The target was an RNase H type-1 domain-containing protein from Daphnia.

Target sequence: MYNQMHPDFTVDRNGYVIVYIDGACPGNGIQGARGGIGVWFGNNHPLNVSEPLRRHEFIHTNPTNQVAEIKAAIRACELLRNYGVERVVIFTDSQYLIDSITDWIFTWQSNGWRTYQGQPVVHKALYEELLFWTRDFDCVEWSHVPSHYNKADSLAKIGAESY

Starting nanobody, numbered sequentially: QVQLVESGGGLVQAGGSLRLSCAASGSISNIQRMGWYRQAPGKQRELVAAINSGGKAAYADSVKGRFTISRDNAKNTVYLQMNSLKPGDTAVYYCNLMLIRDWKLYNYWGQGTQVTVSS

Computed backbone of the complex, before any changes:
């Protein structure tokens, strides 16, 4: 009975749950810009997300593609963790997000969150939140997908328009 | 295609112990995780304990040190030893099994077994 109420997840050949994430930010950092996130687990999947970024989520910066991308990743990990998923591959068209969370974050943690030019890393709090949500998975992989193949693209755009 | 048979629930006085069992049968190859969730009236279902295919266990903070999860791979059975029970542990306990088949991760749930801890 309960088995039919719990959504299935698609896995890859290694048994990793597949999820696509995307952020959309028409106006990208400009005053009045809108942001949205998309999370895609499958066609018409009950856990798919299409949500706007709310004003208070970026009160210290205007919404940017980076904010939307990080927030989409956080939302995906939060959902999957709540459903007991332990192994995930996250597809994104943001190479910047991938490089940030898989490589640069370790340097930032060791140098007080500074870029190589000595400037504070933008969005430290968001990266720390993402790291919090990813650390309890057994395995998290990140894979780049070109934007026109990103399954979450339309969900993110619709989310940005739903203010 | 997958059946989960729970046993071991019941009424116990505070400070007492119970041992829950859940045997899995059917199309059960490639099990990723087995565990126990609980739901008290008016509350959301919450994780109690889980054990993955590599033998790593996870516990809710509220039960650490009192509950122990273990698995018998030959029998595809998971056990929850519950010691030092408190009235707050009163809930329906659900066995959960996660497996991979045909490129999908499935969740299966038992019918639930009542645990009642009297003060």

All structures and binding changes were computed, and none was measured experimentally.

## Mutant 1

The starting nanobody, the first incumbent, received leucine in place of Ile100, glycine in place of Tyr106 and tryptophan in place of Asn107, all in CDR3. Predicted binding was reduced. The original residues had rested against target Gly15, Asp8 and His6, respectively. The mutant could not be placed reliably, leaving its contacts unknown.

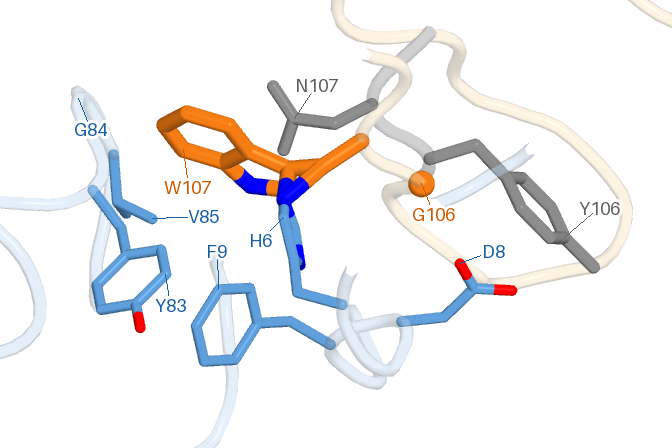
Tryptophan in place of Asn107 and glycine in place of Tyr106 near target His6 and Asp8, with old side chains gray, new ones orange and target residues blue. Here and below, any dashes link polar atoms that lie close in one sampled model; only those that persist from model to model count as bonds in the text.

## Mutant 2

With isoleucine in place of Trp103 and histidine in place of Lys104 in CDR3, the nanobody was predicted to bind worse. Trp103 had paired its backbone with target Val11 and leaned on target Asp12 and Arg13, whereas Lys104 only grazed the surface. No dependable complex emerged, though losing the aromatic ring may have mattered.

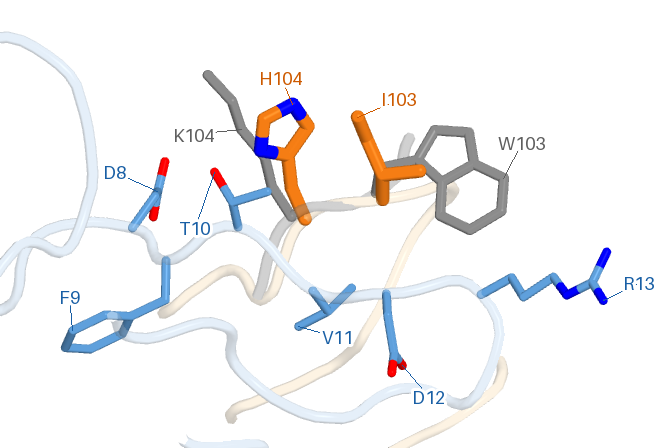
Isoleucine in place of Trp103 and histidine in place of Lys104, along target Asp8 to Arg13.

## Mutant 3

CDR3 took arginine in place of Met98, glycine in place of Trp103 and proline in place of Asn107. Predicted binding fell. Met98 had touched target Gly84, and the new arrangement was uncertain. Added charge, a missing ring or a constrained backbone could each have contributed.

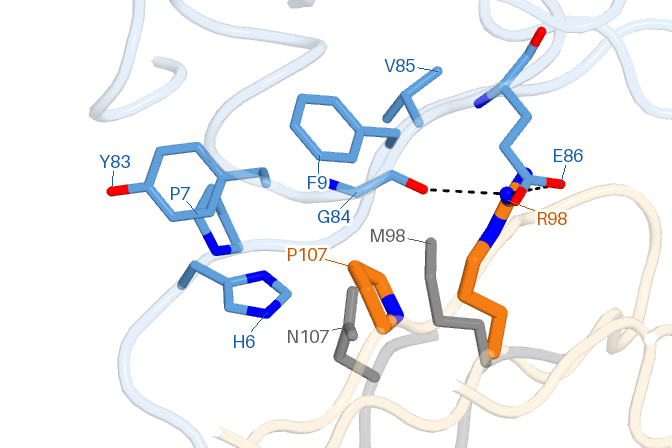
Arginine in place of Met98 and proline in place of Asn107, with target His6 and Gly84.

## Mutant 4

Lysine in place of Arg33 in CDR1, leucine in place of Ile100 and glutamine in place of Asn107 reduced predicted binding. Arg33 had formed a salt bridge with target Glu86. Although every edit conserved chemical character, the mutant's placement was unclear, suggesting that shape and reach also counted.

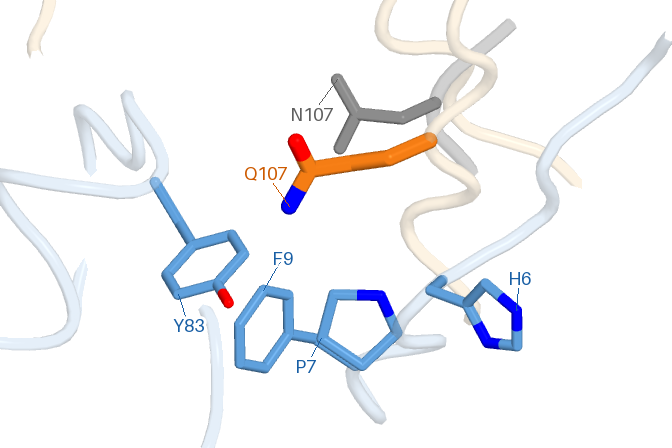
Glutamine in place of Asn107, with target His6, Phe9 and Tyr83.

## Mutant 5

Phenylalanine in place of Arg33 and tyrosine in place of Asn107 gave a mutant predicted to bind worse. Its contacts were unresolved, but phenylalanine lacks the charge that had paired Arg33 with target Glu86.

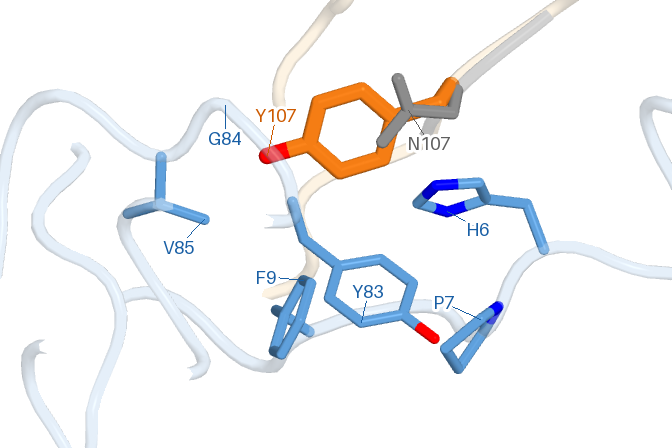
Tyrosine in place of Asn107 near target His6 and Tyr83, with the mutant laid onto the incumbent's pose.

## Mutant 6

Glycine in place of Trp103, with tyrosine in place of Asn107, lowered predicted binding. No trustworthy orientation was found. The edits removed the ring beside target Arg13 and the small amide that had hydrogen-bonded to target His6, and their effects could not be separated.

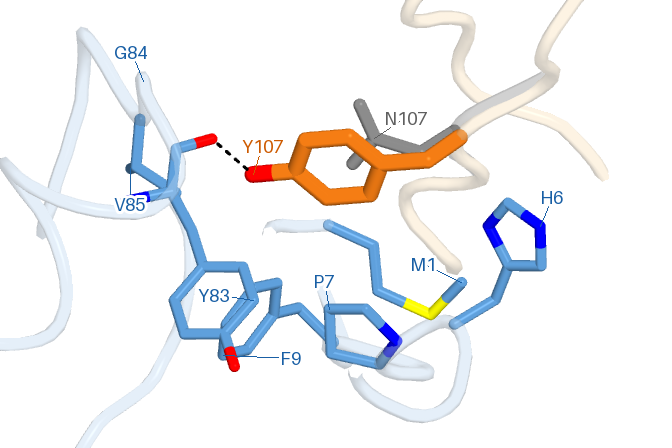
Tyrosine in place of Asn107, with target His6, Phe9 and Tyr83.

## Mutant 7

CDR3 received leucine in place of Tyr106, aspartate in place of Asn107 and leucine in place of Tyr108. Predicted binding was greatly improved, and this mutant became the incumbent.

Asp107 kept the hydrogen bond to target His6 and added one to the target Met5 backbone, a role that suits a carboxylate. Leu108 met target Tyr2, where Tyr108 had lacked a steady partner, while Leu106 only brushed target Asp8. The nanobody shifted: its Gln32 hydrogen-bonded to the target Gly15 backbone, Lys104 reached target Asp8, and Trp109 left target His6. The smaller leucines may have allowed better seating, but no edit was tested alone.

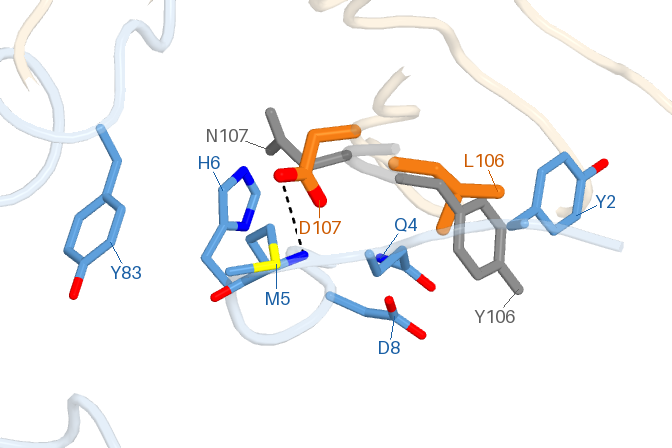
Aspartate in place of Asn107 and leucine in place of Tyr106, with target Met5, His6 and Asp8.

## Mutant 8

Histidine in place of Arg33, aspartate in place of Met98 and threonine in place of Asp107 sharply reduced predicted binding. The complex was poorly defined. Mostly neutral histidine would be unlikely to sustain the salt bridge to target Glu86, and aspartate put a charge where methionine had covered target Gly84.

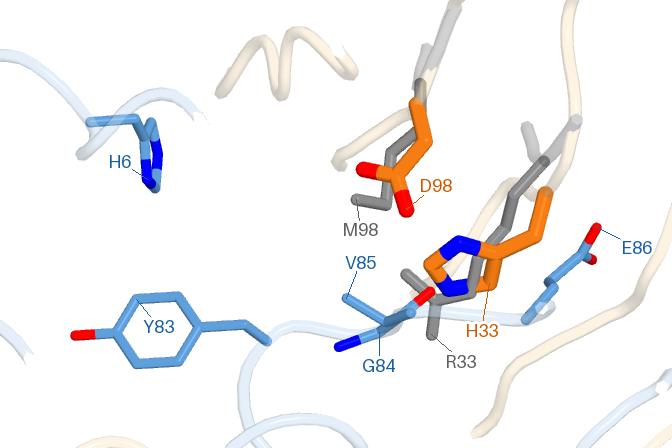
Histidine in place of Arg33 and aspartate in place of Met98, with target Gly84 and Glu86.

## Mutant 9

Carrying arginine in place of Met98 and arginine in place of Lys104, this mutant was predicted to bind far worse. Lys104 had touched target Asp8 and hydrogen-bonded to target Thr10. New contacts could not be assigned, but a bulky cation may have fitted poorly against target Gly84.

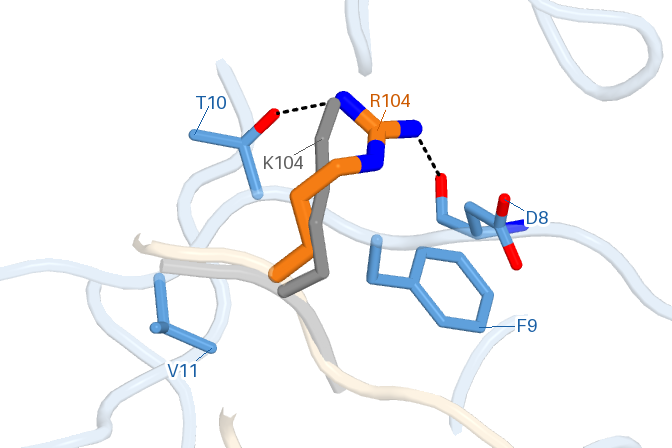
Arginine in place of Lys104, with target Asp8 and Thr10.

## Mutant 10

The edits were isoleucine in place of Leu106, methionine in place of Asp107 and phenylalanine in place of Leu108. Predicted binding declined. Ile106 lay against target Asp8, Met107 against target His6, Phe9 and Tyr83, and Phe108 against target Gln4. Position 107 and Gln32 lost their hydrogen bonds, which the added packing and a new bond from Arg33 to the target Gly84 backbone apparently did not offset.

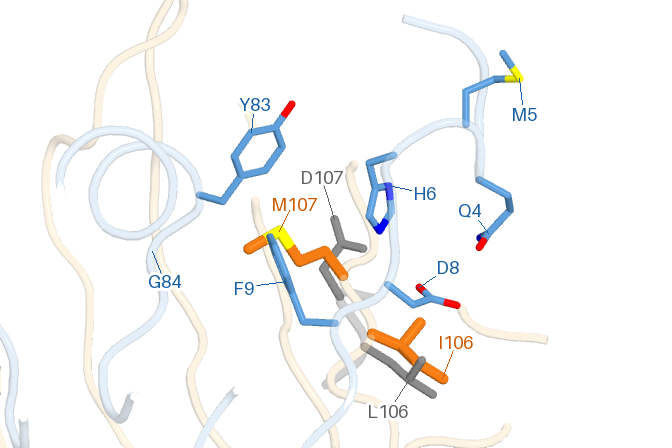
Methionine in place of Asp107 and isoleucine in place of Leu106, with target His6, Asp8 and Tyr83.

## Mutant 11

Serine in place of Lys56 in CDR2 accompanied serine in place of Leu105 and phenylalanine in place of Leu108 in CDR3. Predicted binding dropped steeply. Leu105 had paired backbones with target Phe9 and nestled against it and target Val17. The nanobody now sat differently, with Ser105 hydrogen-bonding to target Glu51 and Arg75, and neither Ser56 nor Phe108 steadily engaged. It may have lost a hydrophobic anchor.

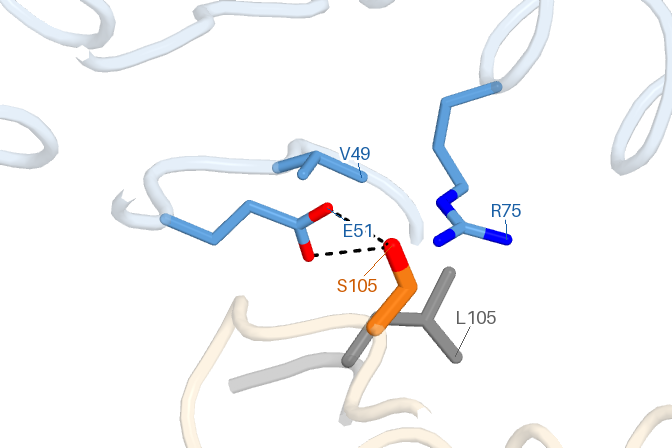
Serine in place of Leu105 near target Glu51 and Arg75, with the old binder laid onto the new pose.

## Mutant 12

With histidine in place of Met98, tryptophan in place of Lys104 and tyrosine in place of Leu105, predicted binding was greatly reduced. No credible placement resulted. The rings may have crowded sites beside target Gly84, Thr10 and Phe9 that had held more flexible side chains.

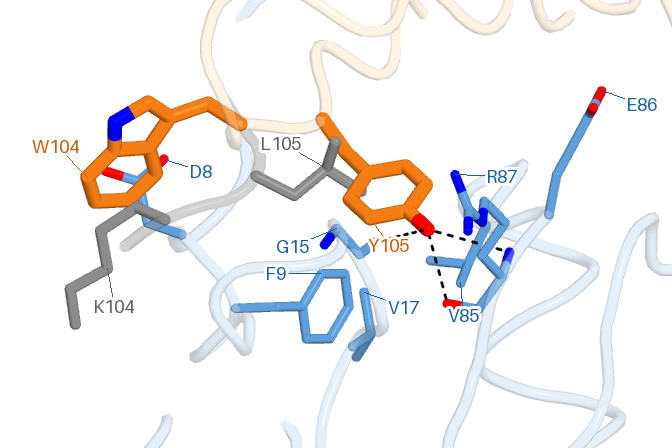
Tyrosine in place of Leu105 and tryptophan in place of Lys104, with target Asp8, Phe9 and Val17.

## Mutant 13

A CDR3 mutant with lysine in place of Arg101 and serine in place of Leu108 was predicted to bind worse. Position 101 had no consistent partner before or after. Ser108 gave up leucine's contact with target Tyr2, the likelier cause, and Gln32 lost its bond to target Gly15.

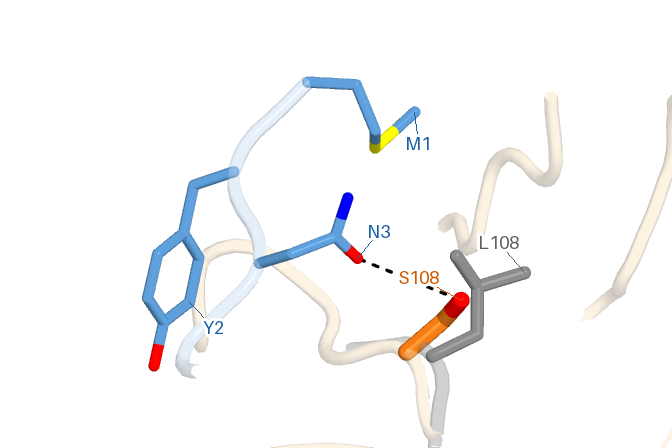
Serine in place of Leu108, with target Met1, Tyr2 and Asn3.

## Mutant 14

Glutamate in place of Ala58 in CDR2 and asparagine in place of Asp107 improved predicted binding, and both were carried forward. Where alanine had made no lasting contact, Glu58 formed a salt bridge with target Arg81, despite the like charge of target Glu86 nearby. Asn107 still touched target His6 but lacked aspartate's hydrogen bonds, and Lys104 drew back from target Asp8. The salt bridge, plus new contacts from framework Tyr37 and Trp109 to target His6, plausibly outweighed those losses.

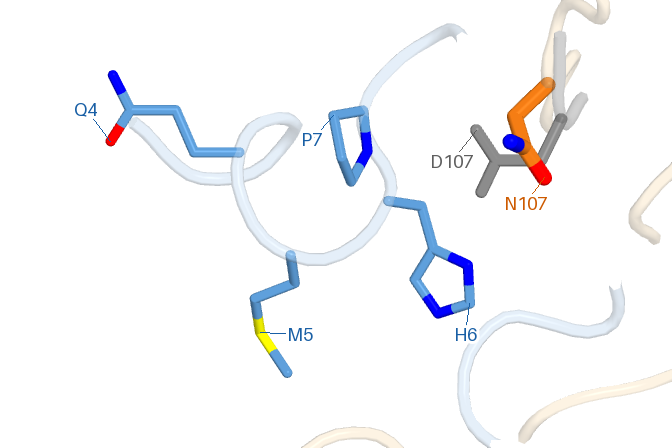
Asparagine in place of Asp107, with target Met5 and His6.

## Mutant 15

With phenylalanine in place of Trp103 and isoleucine in place of Leu106, the nanobody was predicted to bind better and became the incumbent. Phe103 retained the backbone bond to target Val11 and contact with target Arg13, though not Asp12. Ile106, like leucine before it, rested on target Asp8. Elsewhere, Asn52 in CDR2 gained a hydrogen bond to target Glu86, while Arg33 neared the like-charged target Arg81. The local contacts did not clearly explain the gain.

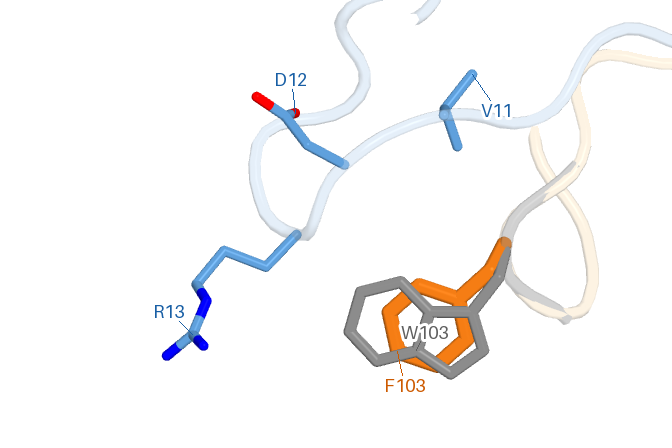
Phenylalanine in place of Trp103, with target Val11, Asp12 and Arg13.

## Mutant 16

Tyrosine in place of Met98, leucine in place of Phe103 and glutamate in place of Lys104 left predicted binding much reduced. The geometry was indeterminate. Possible causes included crowding at target Gly84, loss of the ring against target Arg13 and repulsion from target Asp8.

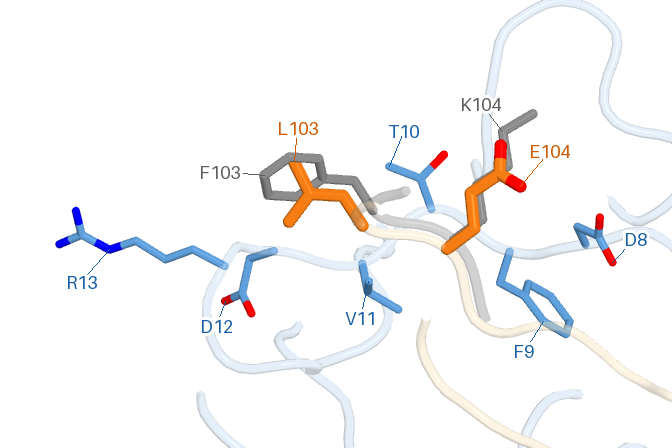
Leucine in place of Phe103 and glutamate in place of Lys104, along target Asp8 to Arg13.

## Mutant 17

This mutant combined leucine in place of Arg33 with phenylalanine in place of Lys104 and was predicted to bind far worse. It could not be positioned with certainty. Since Lys104 had only skimmed the target, losing the salt bridge from Arg33 to target Glu86 seemed the stronger explanation.

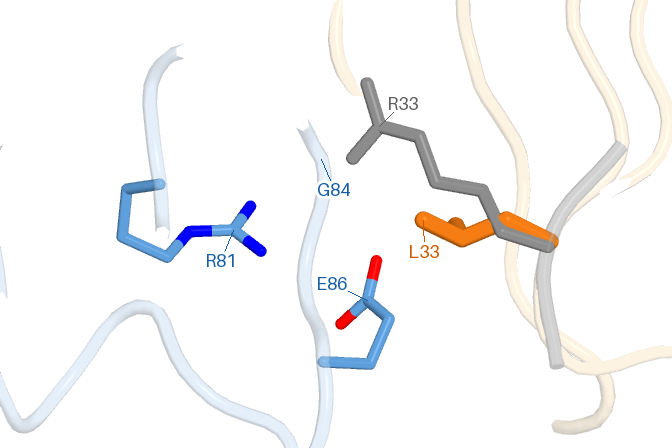
Leucine in place of Arg33 near target Arg81, Gly84 and Glu86, with the mutant laid onto the incumbent's pose.

## Mutant 18

Tryptophan in place of Phe103, histidine in place of Ile106 and glutamine in place of Asn107 greatly reduced predicted binding. Trp103 regained target Asp12, and His106 added a hydrogen bond to target Asp8. However, both position 107 and Tyr37 lost contact with target His6, which may have cost more.

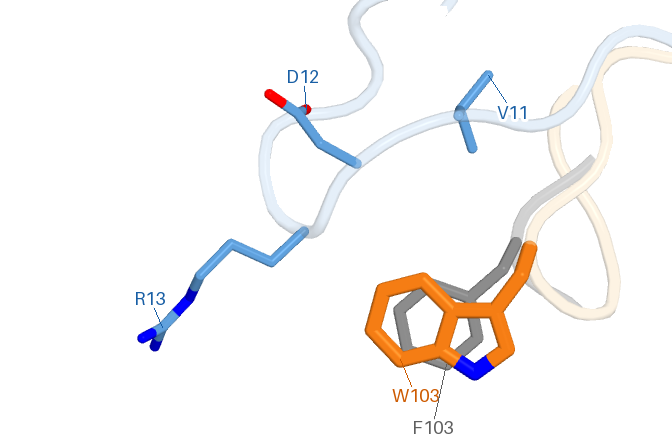
Tryptophan in place of Phe103, with target Val11, Asp12 and Arg13.

## What the predictions favored

Mutant 15 ranked highest and was predicted to bind far better than the start. It carried glutamate in place of Ala58, phenylalanine in place of Trp103, isoleucine in place of Tyr106 and leucine in place of Tyr108.

Final sequence: QVQLVESGGGLVQAGGSLRLSCAASGSISNIQRMGWYRQAPGKQRELVAAINSGGKAEYADSVKGRFTISRDNAKNTVYLQMNSLKPGDTAVYYCNLMLIRDFKLINLWGQGTQVTVSS

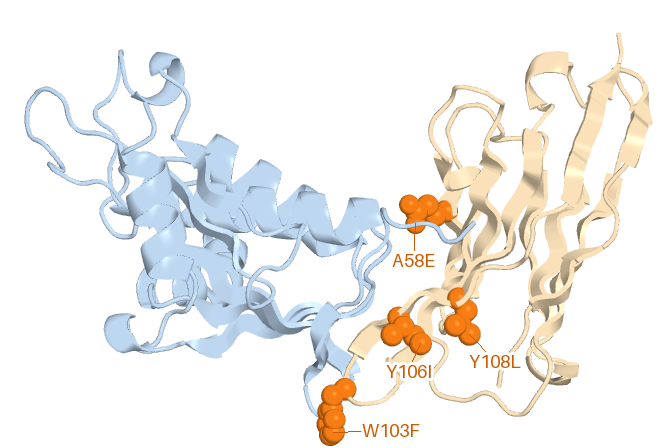
The final complex, with the target pale blue, the binder pale orange and side chains that differ from the start as orange spheres.

The predictions favored a CDR3 whose backbone paired with target Phe9 and Val11. Its preferred side chains were an aromatic at 103 against target Arg13, leucine at 105 against target Phe9 and Val17, and nonpolar Met98, Ile100 and Ile106 against target Gly84, Gly15 and Asp8. Short, polar asparagine or aspartate at 107 suited target His6, which framework Tyr37 and Trp109 also touched. Leucine was favored at 108, although its contact with target Tyr2 was not part of the final interface. Outside CDR3, Arg33 and Asn52 engaged target Glu86, Glu58 paired with target Arg81, and Gln32 bonded to the target Gly15 backbone.

Because edits always came in groups, these preferences remain inferences. The predictions argued against replacing Arg33 or Leu105, putting charged or aromatic residues at 98, removing the ring at 103, lengthening the side chain at 107, or shrinking Leu108 to serine.